# Designing a nanobody against a hemerythrin domain protein

The surface this nanobody covers is made of helices and loops. The helices present aromatic and aliphatic side chains alongside charged ones, and the loops add both acidic and nonpolar patches. They belong to a hemerythrin HHE cation binding domain-containing protein from Bacteroidota. Nothing here comes from experiment: all structures and effects on binding are computed predictions.

Target sequence: MSKPIKRHPAIQQLSRDHHYALLFCWKIGQGLEWQIDTPRIKKYVAYFHQRYIIPHFQEEEQILFVLMPDDERVKKAVTQHREIEQLIKQQLIAPDKMDANLSEDVSLLTTLAEKLNQHVRYEERELFPYLEQCLSEAQLEQVGKQLAEATHTPDDAYPDPFWLRKRT

Starting nanobody: QVKLQESGGGLVQPGGSLRLSCASSVPFDYRWLLGWYRQAPGKQRELVAGITSGGSADYADSVKGRFTISRDDAKNTVFLQMNSLTTEDTAVYYCNAMKFTIDGIYEYWGQGTQVTVSS

This is the structural model for those sequences.
Amino acid sequence: MSKPIKRHPAIQQLSRDHHYALLFCWKIGQGLEWQIDTPRIKKYVAYFHQRYIIPHFQEEEQILFVLMPDDERVKKAVTQHREIEQLIKQQLIAPDKMDANLSEDVSLLTTLAEKLNQHVRYEERELFPYLEQCLSEAQLEQVGKQLAEATHTPDDAYPDPFWLRKRT
Amino acid sequence: QVKLQESGGGLVQPGGSLRLSCASSVPFDYRWLLGWYRQAPGKQRELVAGITSGGSADYADSVKGRFTISRDDAKNTVFLQMNSLTTEDTAVYYCNAMKFTIDGIYEYWGQGTQVTVSS
């Protein structure tokens, strides 16, 4: 079989990081399926926001997307970043919302998982292949150097495993 | 086509130990969440332990401190070390592997191995 040729080495770490986003989406779904108290799920959202969302979106925007800031496909990804961050920060983990069991929490958590999943698919299937075709080899090499210096890999060590099935 | 094969089950006295192994027909890598489930007679299948590609492990409360999950991606194998076994641990144990991709989440199960804890 031929070698993997779809992801340029310079940005492979961004694609590897997307695994944690997919795992996050699955864990949210498990928590909702088991009807886990939404404040417990929102505490995990806060953990994931700090450990993954902030550094991953920052790396993409400041290191990769900055090379084509006016491109429509790049702007679409940035818009998705803002929508995801606004949903998290303003509707799920704000101080007055994080410890409360609110009626809209289930729909907001469902929407978050859907938006993040769709965003990861957009980047992997459309945006990253497009950027690899548009950027020169020299530009990609510089991106790779900057990502290696800035990379912040989330650990998967959250201490409340609510996605495990609980007996009732 | 992914195939998972468990081994290491059997009969053991209370307080004893067993080590389960699950061999995969395909490589495990960073995309794979691996786990062990069990089903006791008359009960629903339950998660026992899971482990991420980074090596972080989670356990059901009933087995914490007694069971240890580990993975060896170089050997395409996931393990469950079971210590201080009790009769409540009697069950069929199943290997589970979940592959996370942009196209979906794919879940695979082994056929199971019987663990019987009896004096």

Numbering is sequential along each chain and follows no antibody scheme. In the starting model, the binder's CDR1 meets target R16, H19 and W26, while CDR2 and framework L47 meet the target loop bearing D156, P161 and L164. CDR3 lies across target H19, L22, L23 and W26 and reaches E124 and R125.

1. The first replacement is D58→P in CDR2, where the aspartate rests against target P161. It is computed to be favorable and is carried forward. The pose shifts, and the proline touches both P161 and L164 of the target. A nonpolar ring probably suits these neighbors better than a carboxylate does.

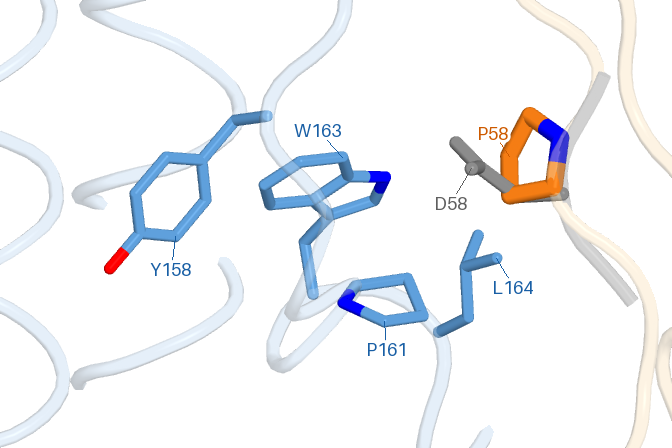
Binder D58→P near target P161, W163 and L164, with the old side chain gray, the new one orange and target residues blue. Each close-up shows one of several predicted models, with close polar atoms joined by dashes; the text goes by what most predictions agree on, which may be fewer bonds.

2. F100→Y adds a hydroxyl to a CDR3 ring that lies on target L22, L23 and W26. Compared with the best design so far, this is computed to be strongly unfavorable. The variant has no reliable pose. The hydroxyl may lack room or a hydrogen-bond partner in this nonpolar patch.

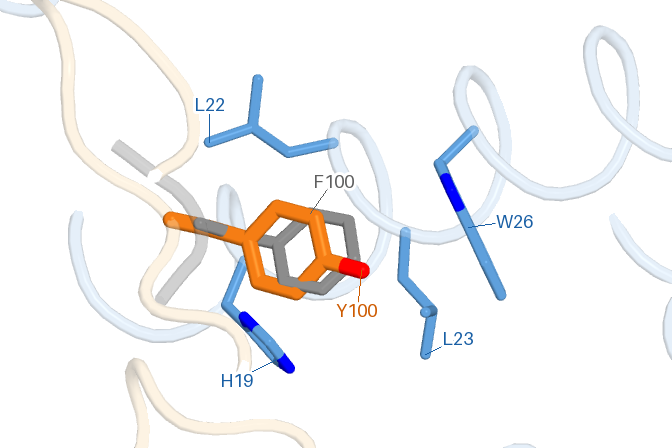
Binder F100→Y, overlaid on the earlier pose, with target H19, L22, L23 and W26.

3. S53→Q/F100→K changes a CDR2 serine that grazes target Y20, along with the same phenylalanine on L22, L23 and W26. The pair is computed to be very unfavorable, and the binder's placement becomes uncertain. Burying a lysine's charge is a plausible cause, though the two effects cannot be separated.

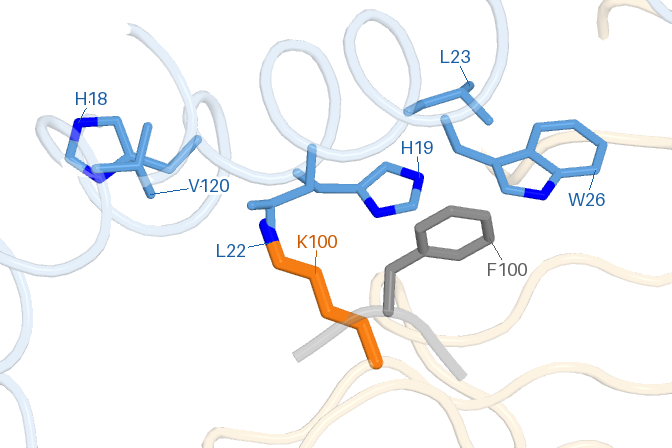
Binder F100→K, superimposed on the earlier pose, among target H19, L22, L23 and W26.

4. With F100→V, a small branched side chain replaces the ring on target L22, L23 and W26. The computed effect is strongly unfavorable, and no dependable pose emerges. Valine is nonpolar but probably too short to span the patch. Together with the tyrosine result, this suggests that both size and polarity matter here.

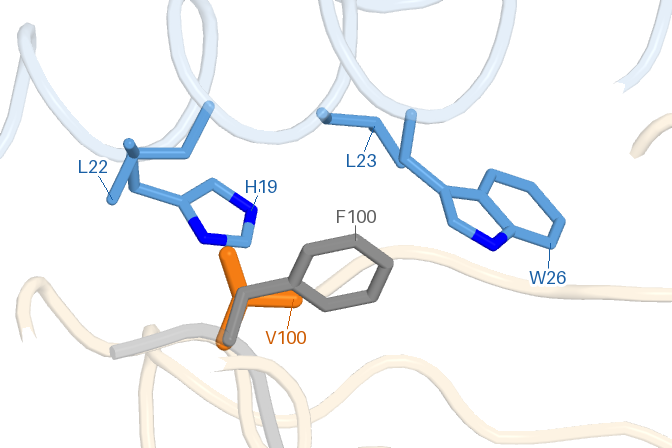
Binder F100→V beside target H19, L22, L23 and W26.

5. R31→K exchanges one positive residue for another in CDR1, where the arginine only brushes target H19. The trial is computed to be neutral, so arginine stays. Lysine makes the same faint contact, which fits a position that contributes little directly to the interface.

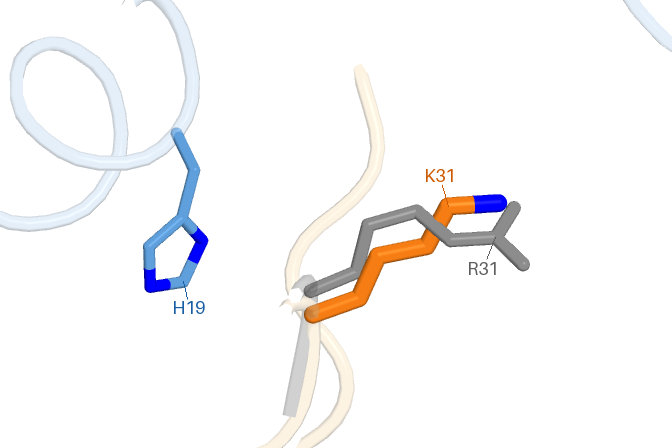
Binder R31→K next to target H19.

6. I102→Q puts an amide in CDR3, where the isoleucine leans on target E124 and R125. This is computed to be highly unfavorable and leaves the pose unresolved. Charged residues have nonpolar stems, and isoleucine probably fits against these better than glutamine can.

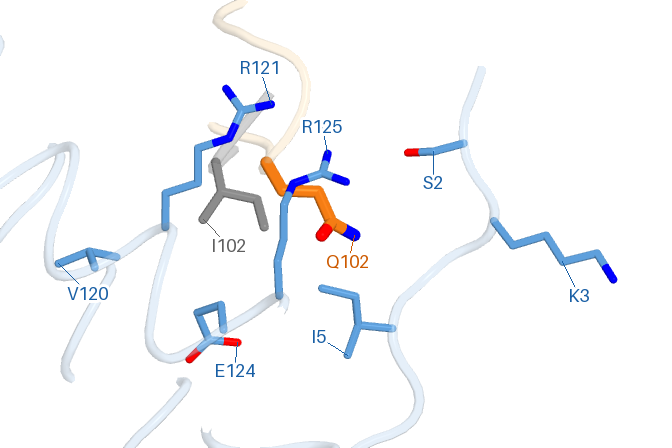
Binder I102→Q, overlaid on the earlier pose, near target I5, R121, E124 and R125.

7. L33→Y/E107→D alters a CDR1 leucine touching target W26 and a CDR3 glutamate that forms a salt bridge with target R167. Computed to be favorable, the pair joins P58 in the best design so far. Y33 lies against target L23, while D107 has no stable partner on the target. Elsewhere, hydrogen bonds appear from the binder's G54 backbone to target Y20 and from binder S56 to target D155. These gains may outweigh the lost salt bridge, but neither replacement can be credited alone.

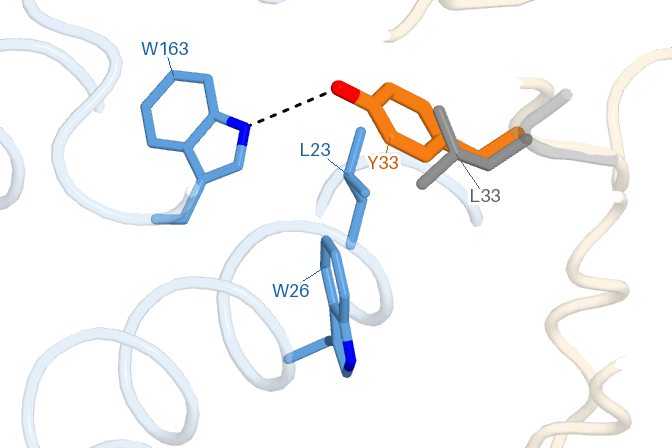
Binder L33→Y with target L23, W26 and W163.

8. Y30→K/P58→E introduces two charges. The CDR1 tyrosine lies against target R16 and H19 and hydrogen-bonds to H19 through the backbone, while the proline touches target L164. The combination is computed to be strongly unfavorable, with no trustworthy pose. Either lost ring could be responsible, and glutamate returns an acid to the site where proline outperforms aspartate.

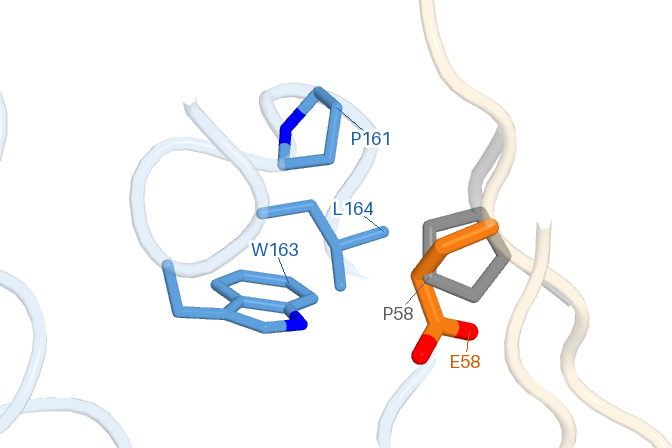
Binder P58→E, placed on the earlier pose, beside target P161, W163 and L164.

9. Y30→N/Y33→R replaces two CDR1 tyrosines, the first on target R16 and H19 and the second on L23. The result is computed to be very unfavorable, and the binder cannot be placed with confidence. Asparagine offers less packing surface, and arginine may be poorly suited to a helix that already carries R16. The trial does not distinguish these explanations.

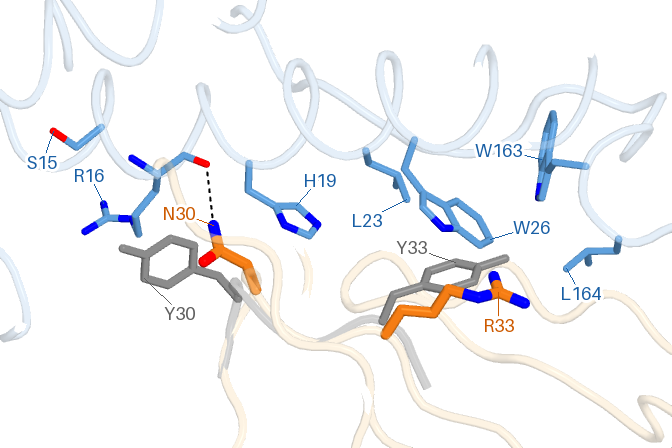
Binder Y30→N/Y33→R with target residues including R16, H19, L23 and W26.

10. I105→L swaps a CDR3 isoleucine resting on target W26 for its isomer. The change is computed to be strongly unfavorable. Leucine hardly reaches the tryptophan, which suggests that the position of the side-chain branch matters even when size and hydrophobicity are preserved.

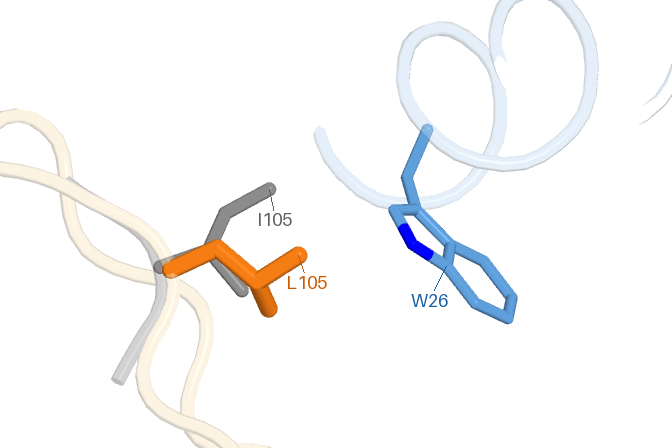
Binder I105→L beside target W26.

11. I102→E places an acid where the isoleucine now touches target I5, E124 and R125 and makes a backbone hydrogen bond with R121. It is computed to be highly unfavorable and yields no settled pose. Nearby arginines might seem to invite a glutamate, but, as with glutamine, the loss of nonpolar packing probably dominates. Repulsion from target E124 could add to the cost.

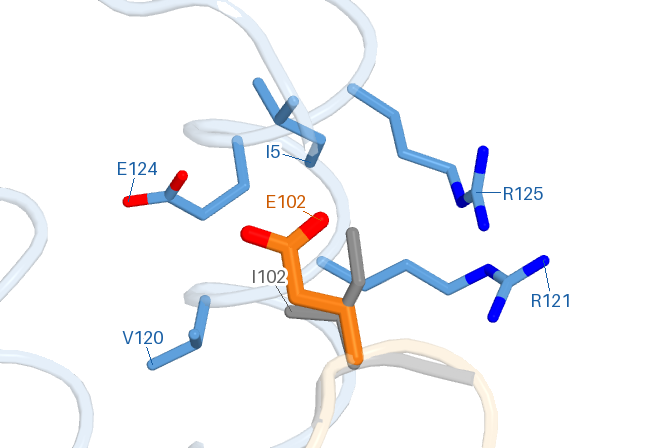
Binder I102→E, overlaid on the earlier pose, among target I5, R121, E124 and R125.

12. Y33→E puts an acid in place of the CDR1 tyrosine lying on target L23. This is computed to be favorable, and the variant becomes the best design so far. Glutamate keeps the L23 contact and also lies against target H19, forming a hydrogen bond with it. Its stem probably supplies enough packing while its tip adds a polar interaction that neither leucine nor tyrosine makes here.

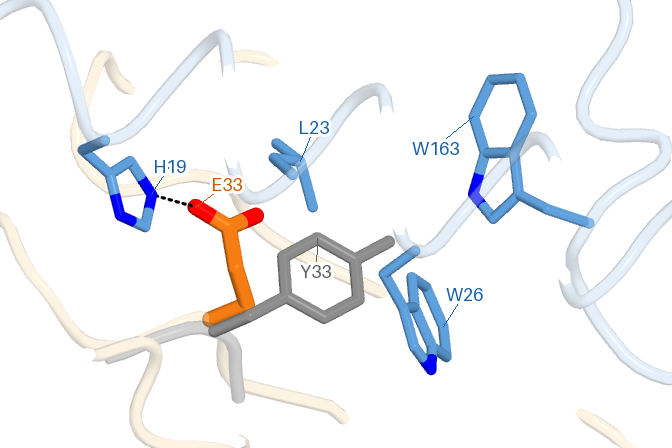
Binder Y33→E with target H19, L23, W26 and W163.

13. M98→L/I102→Q changes two CDR3 residues. The methionine contacts target W26, and the isoleucine meets E124 and R125, with a backbone hydrogen bond to R121. Together the replacements are computed to be strongly unfavorable, and the pose is uncertain. I102→Q is costly by itself in trial 6 and could explain this result, so the effect of M98→L remains unknown.

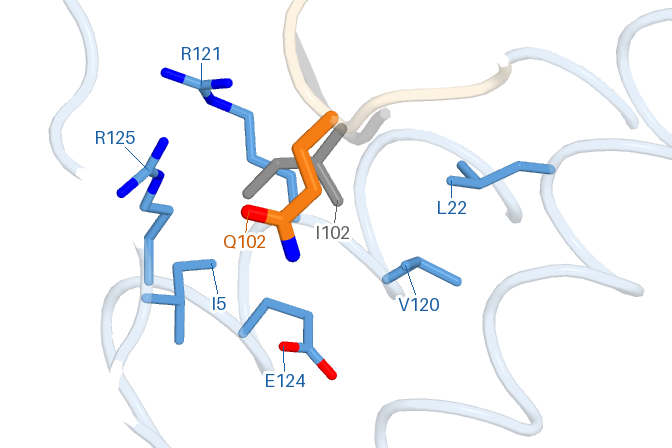
Binder I102→Q, superimposed on the earlier pose, near target L22, R121, E124 and R125.

14. R31→H/G54→L replaces the arginine that skims target H19 and a CDR2 glycine whose backbone hydrogen-bonds to target Y20. The trial is computed to be unfavorable. Histidine remains at the fringe of H19, leucine leans on Y20 without the hydrogen bond, and binder S56 gains contact with target D156. The added packing may not repay the lost bond, although the histidine could also contribute.

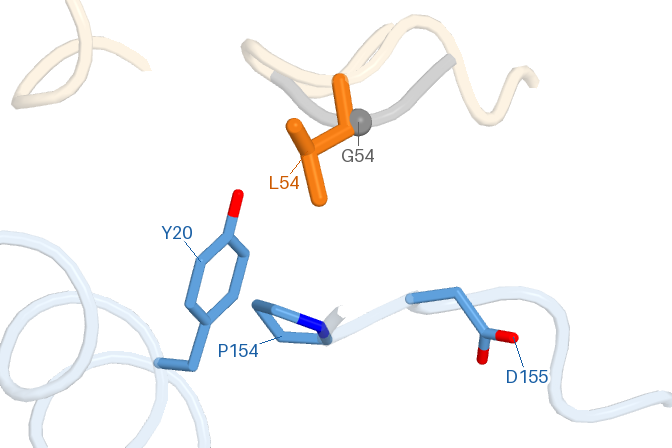
Binder G54→L beside target Y20, P154 and D155.

15. T101→F enlarges a CDR3 threonine that has only a glancing contact with target L22. The computed outcome is very unfavorable, with no reliable placement. So faint a contact does not explain the loss. The ring might disturb the loop between binder F100 and I102.

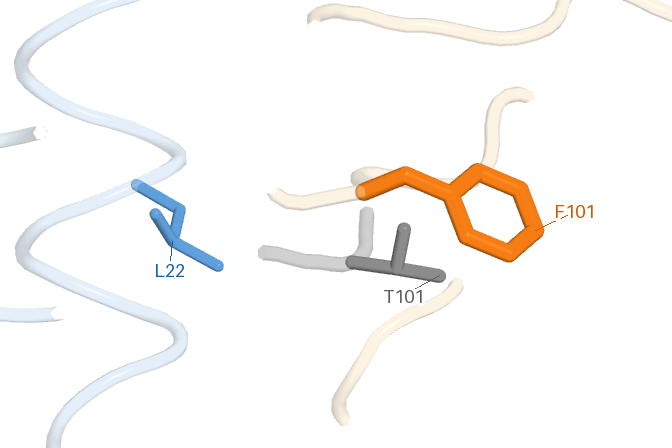
Binder T101→F, overlaid on the earlier pose, next to target L22.

16. W32→Q replaces a CDR1 tryptophan that just reaches target H19. It is computed to be strongly unfavorable, and no clear pose results. Target contacts again offer little explanation, but the tryptophan may support the shape of its own loop.

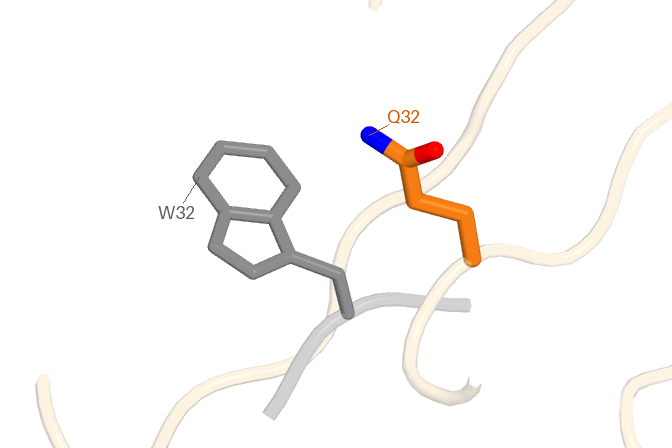
Binder W32→Q, with no target residue near enough to be drawn.

17. Y30→V shortens the CDR1 residue that lies on target R16 and H19 and shares a backbone hydrogen bond with H19. This replacement is computed to be highly unfavorable, leaving the binder's position in doubt. Valine has the same backbone groups, so the missing tyrosine side chain is the likely cause. That loss may also account for trials 8 and 9.

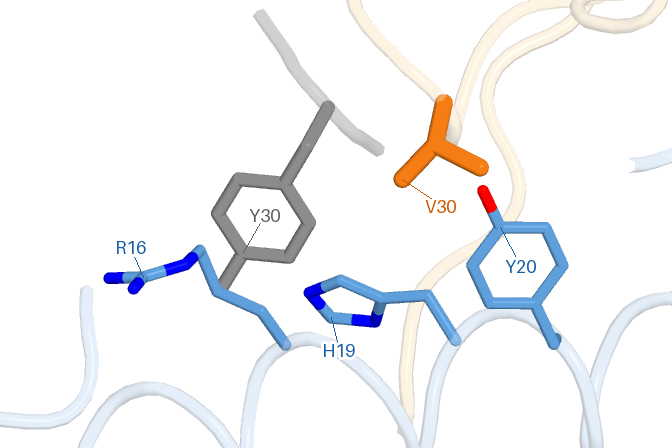
Binder Y30→V with target R16, H19 and Y20.

The best design overall comes from trial 12 and carries L33→E/D58→P/E107→D relative to the start. It is computed to be far more favorable than the starting nanobody, and its interface is predicted with confidence.

Final nanobody: QVKLQESGGGLVQPGGSLRLSCASSVPFDYRWELGWYRQAPGKQRELVAGITSGGSAPYADSVKGRFTISRDDAKNTVFLQMNSLTTEDTAVYYCNAMKFTIDGIYDYWGQGTQVTVSS

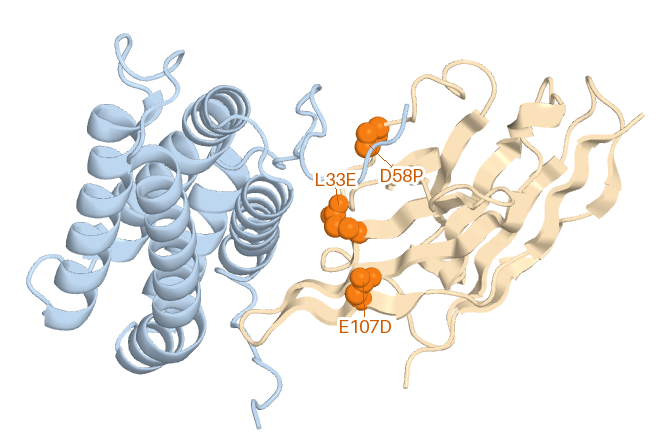
The final complex, with the target pale blue, the binder pale orange and side chains that differ from the start as orange spheres.

On this target, the predictions favor a closely fitted nonpolar CDR3. Binder F100 covers target H19, L22, L23 and W26, binder M98 and I105 both meet W26, and binder I102 lies along E124 and R125. Phenylalanine at 100 and isoleucine at 102 and 105 are preferred over every alternative tried. CDR1 does best with tyrosine at 30, against target R16 and H19, and glutamate at 33, hydrogen-bonded to H19. At 58, proline is favored over an acid and joins binder L47 on target L164.

Polar contacts complete the modelled interface, though their individual value is untested. Binder T52 and S56 hydrogen-bond to target D155, binder S53 and G54 do so with Y20, and binder D103 forms salt bridges with R121 and R125. The predictions argue against polar or smaller residues at 100, polar residues at 102, altered branching at 105, a bulky ring at 101, and loss of the aromatic side chains at 30 and 32. They favor a new polar group where it finds a partner while the side chain keeps its packing.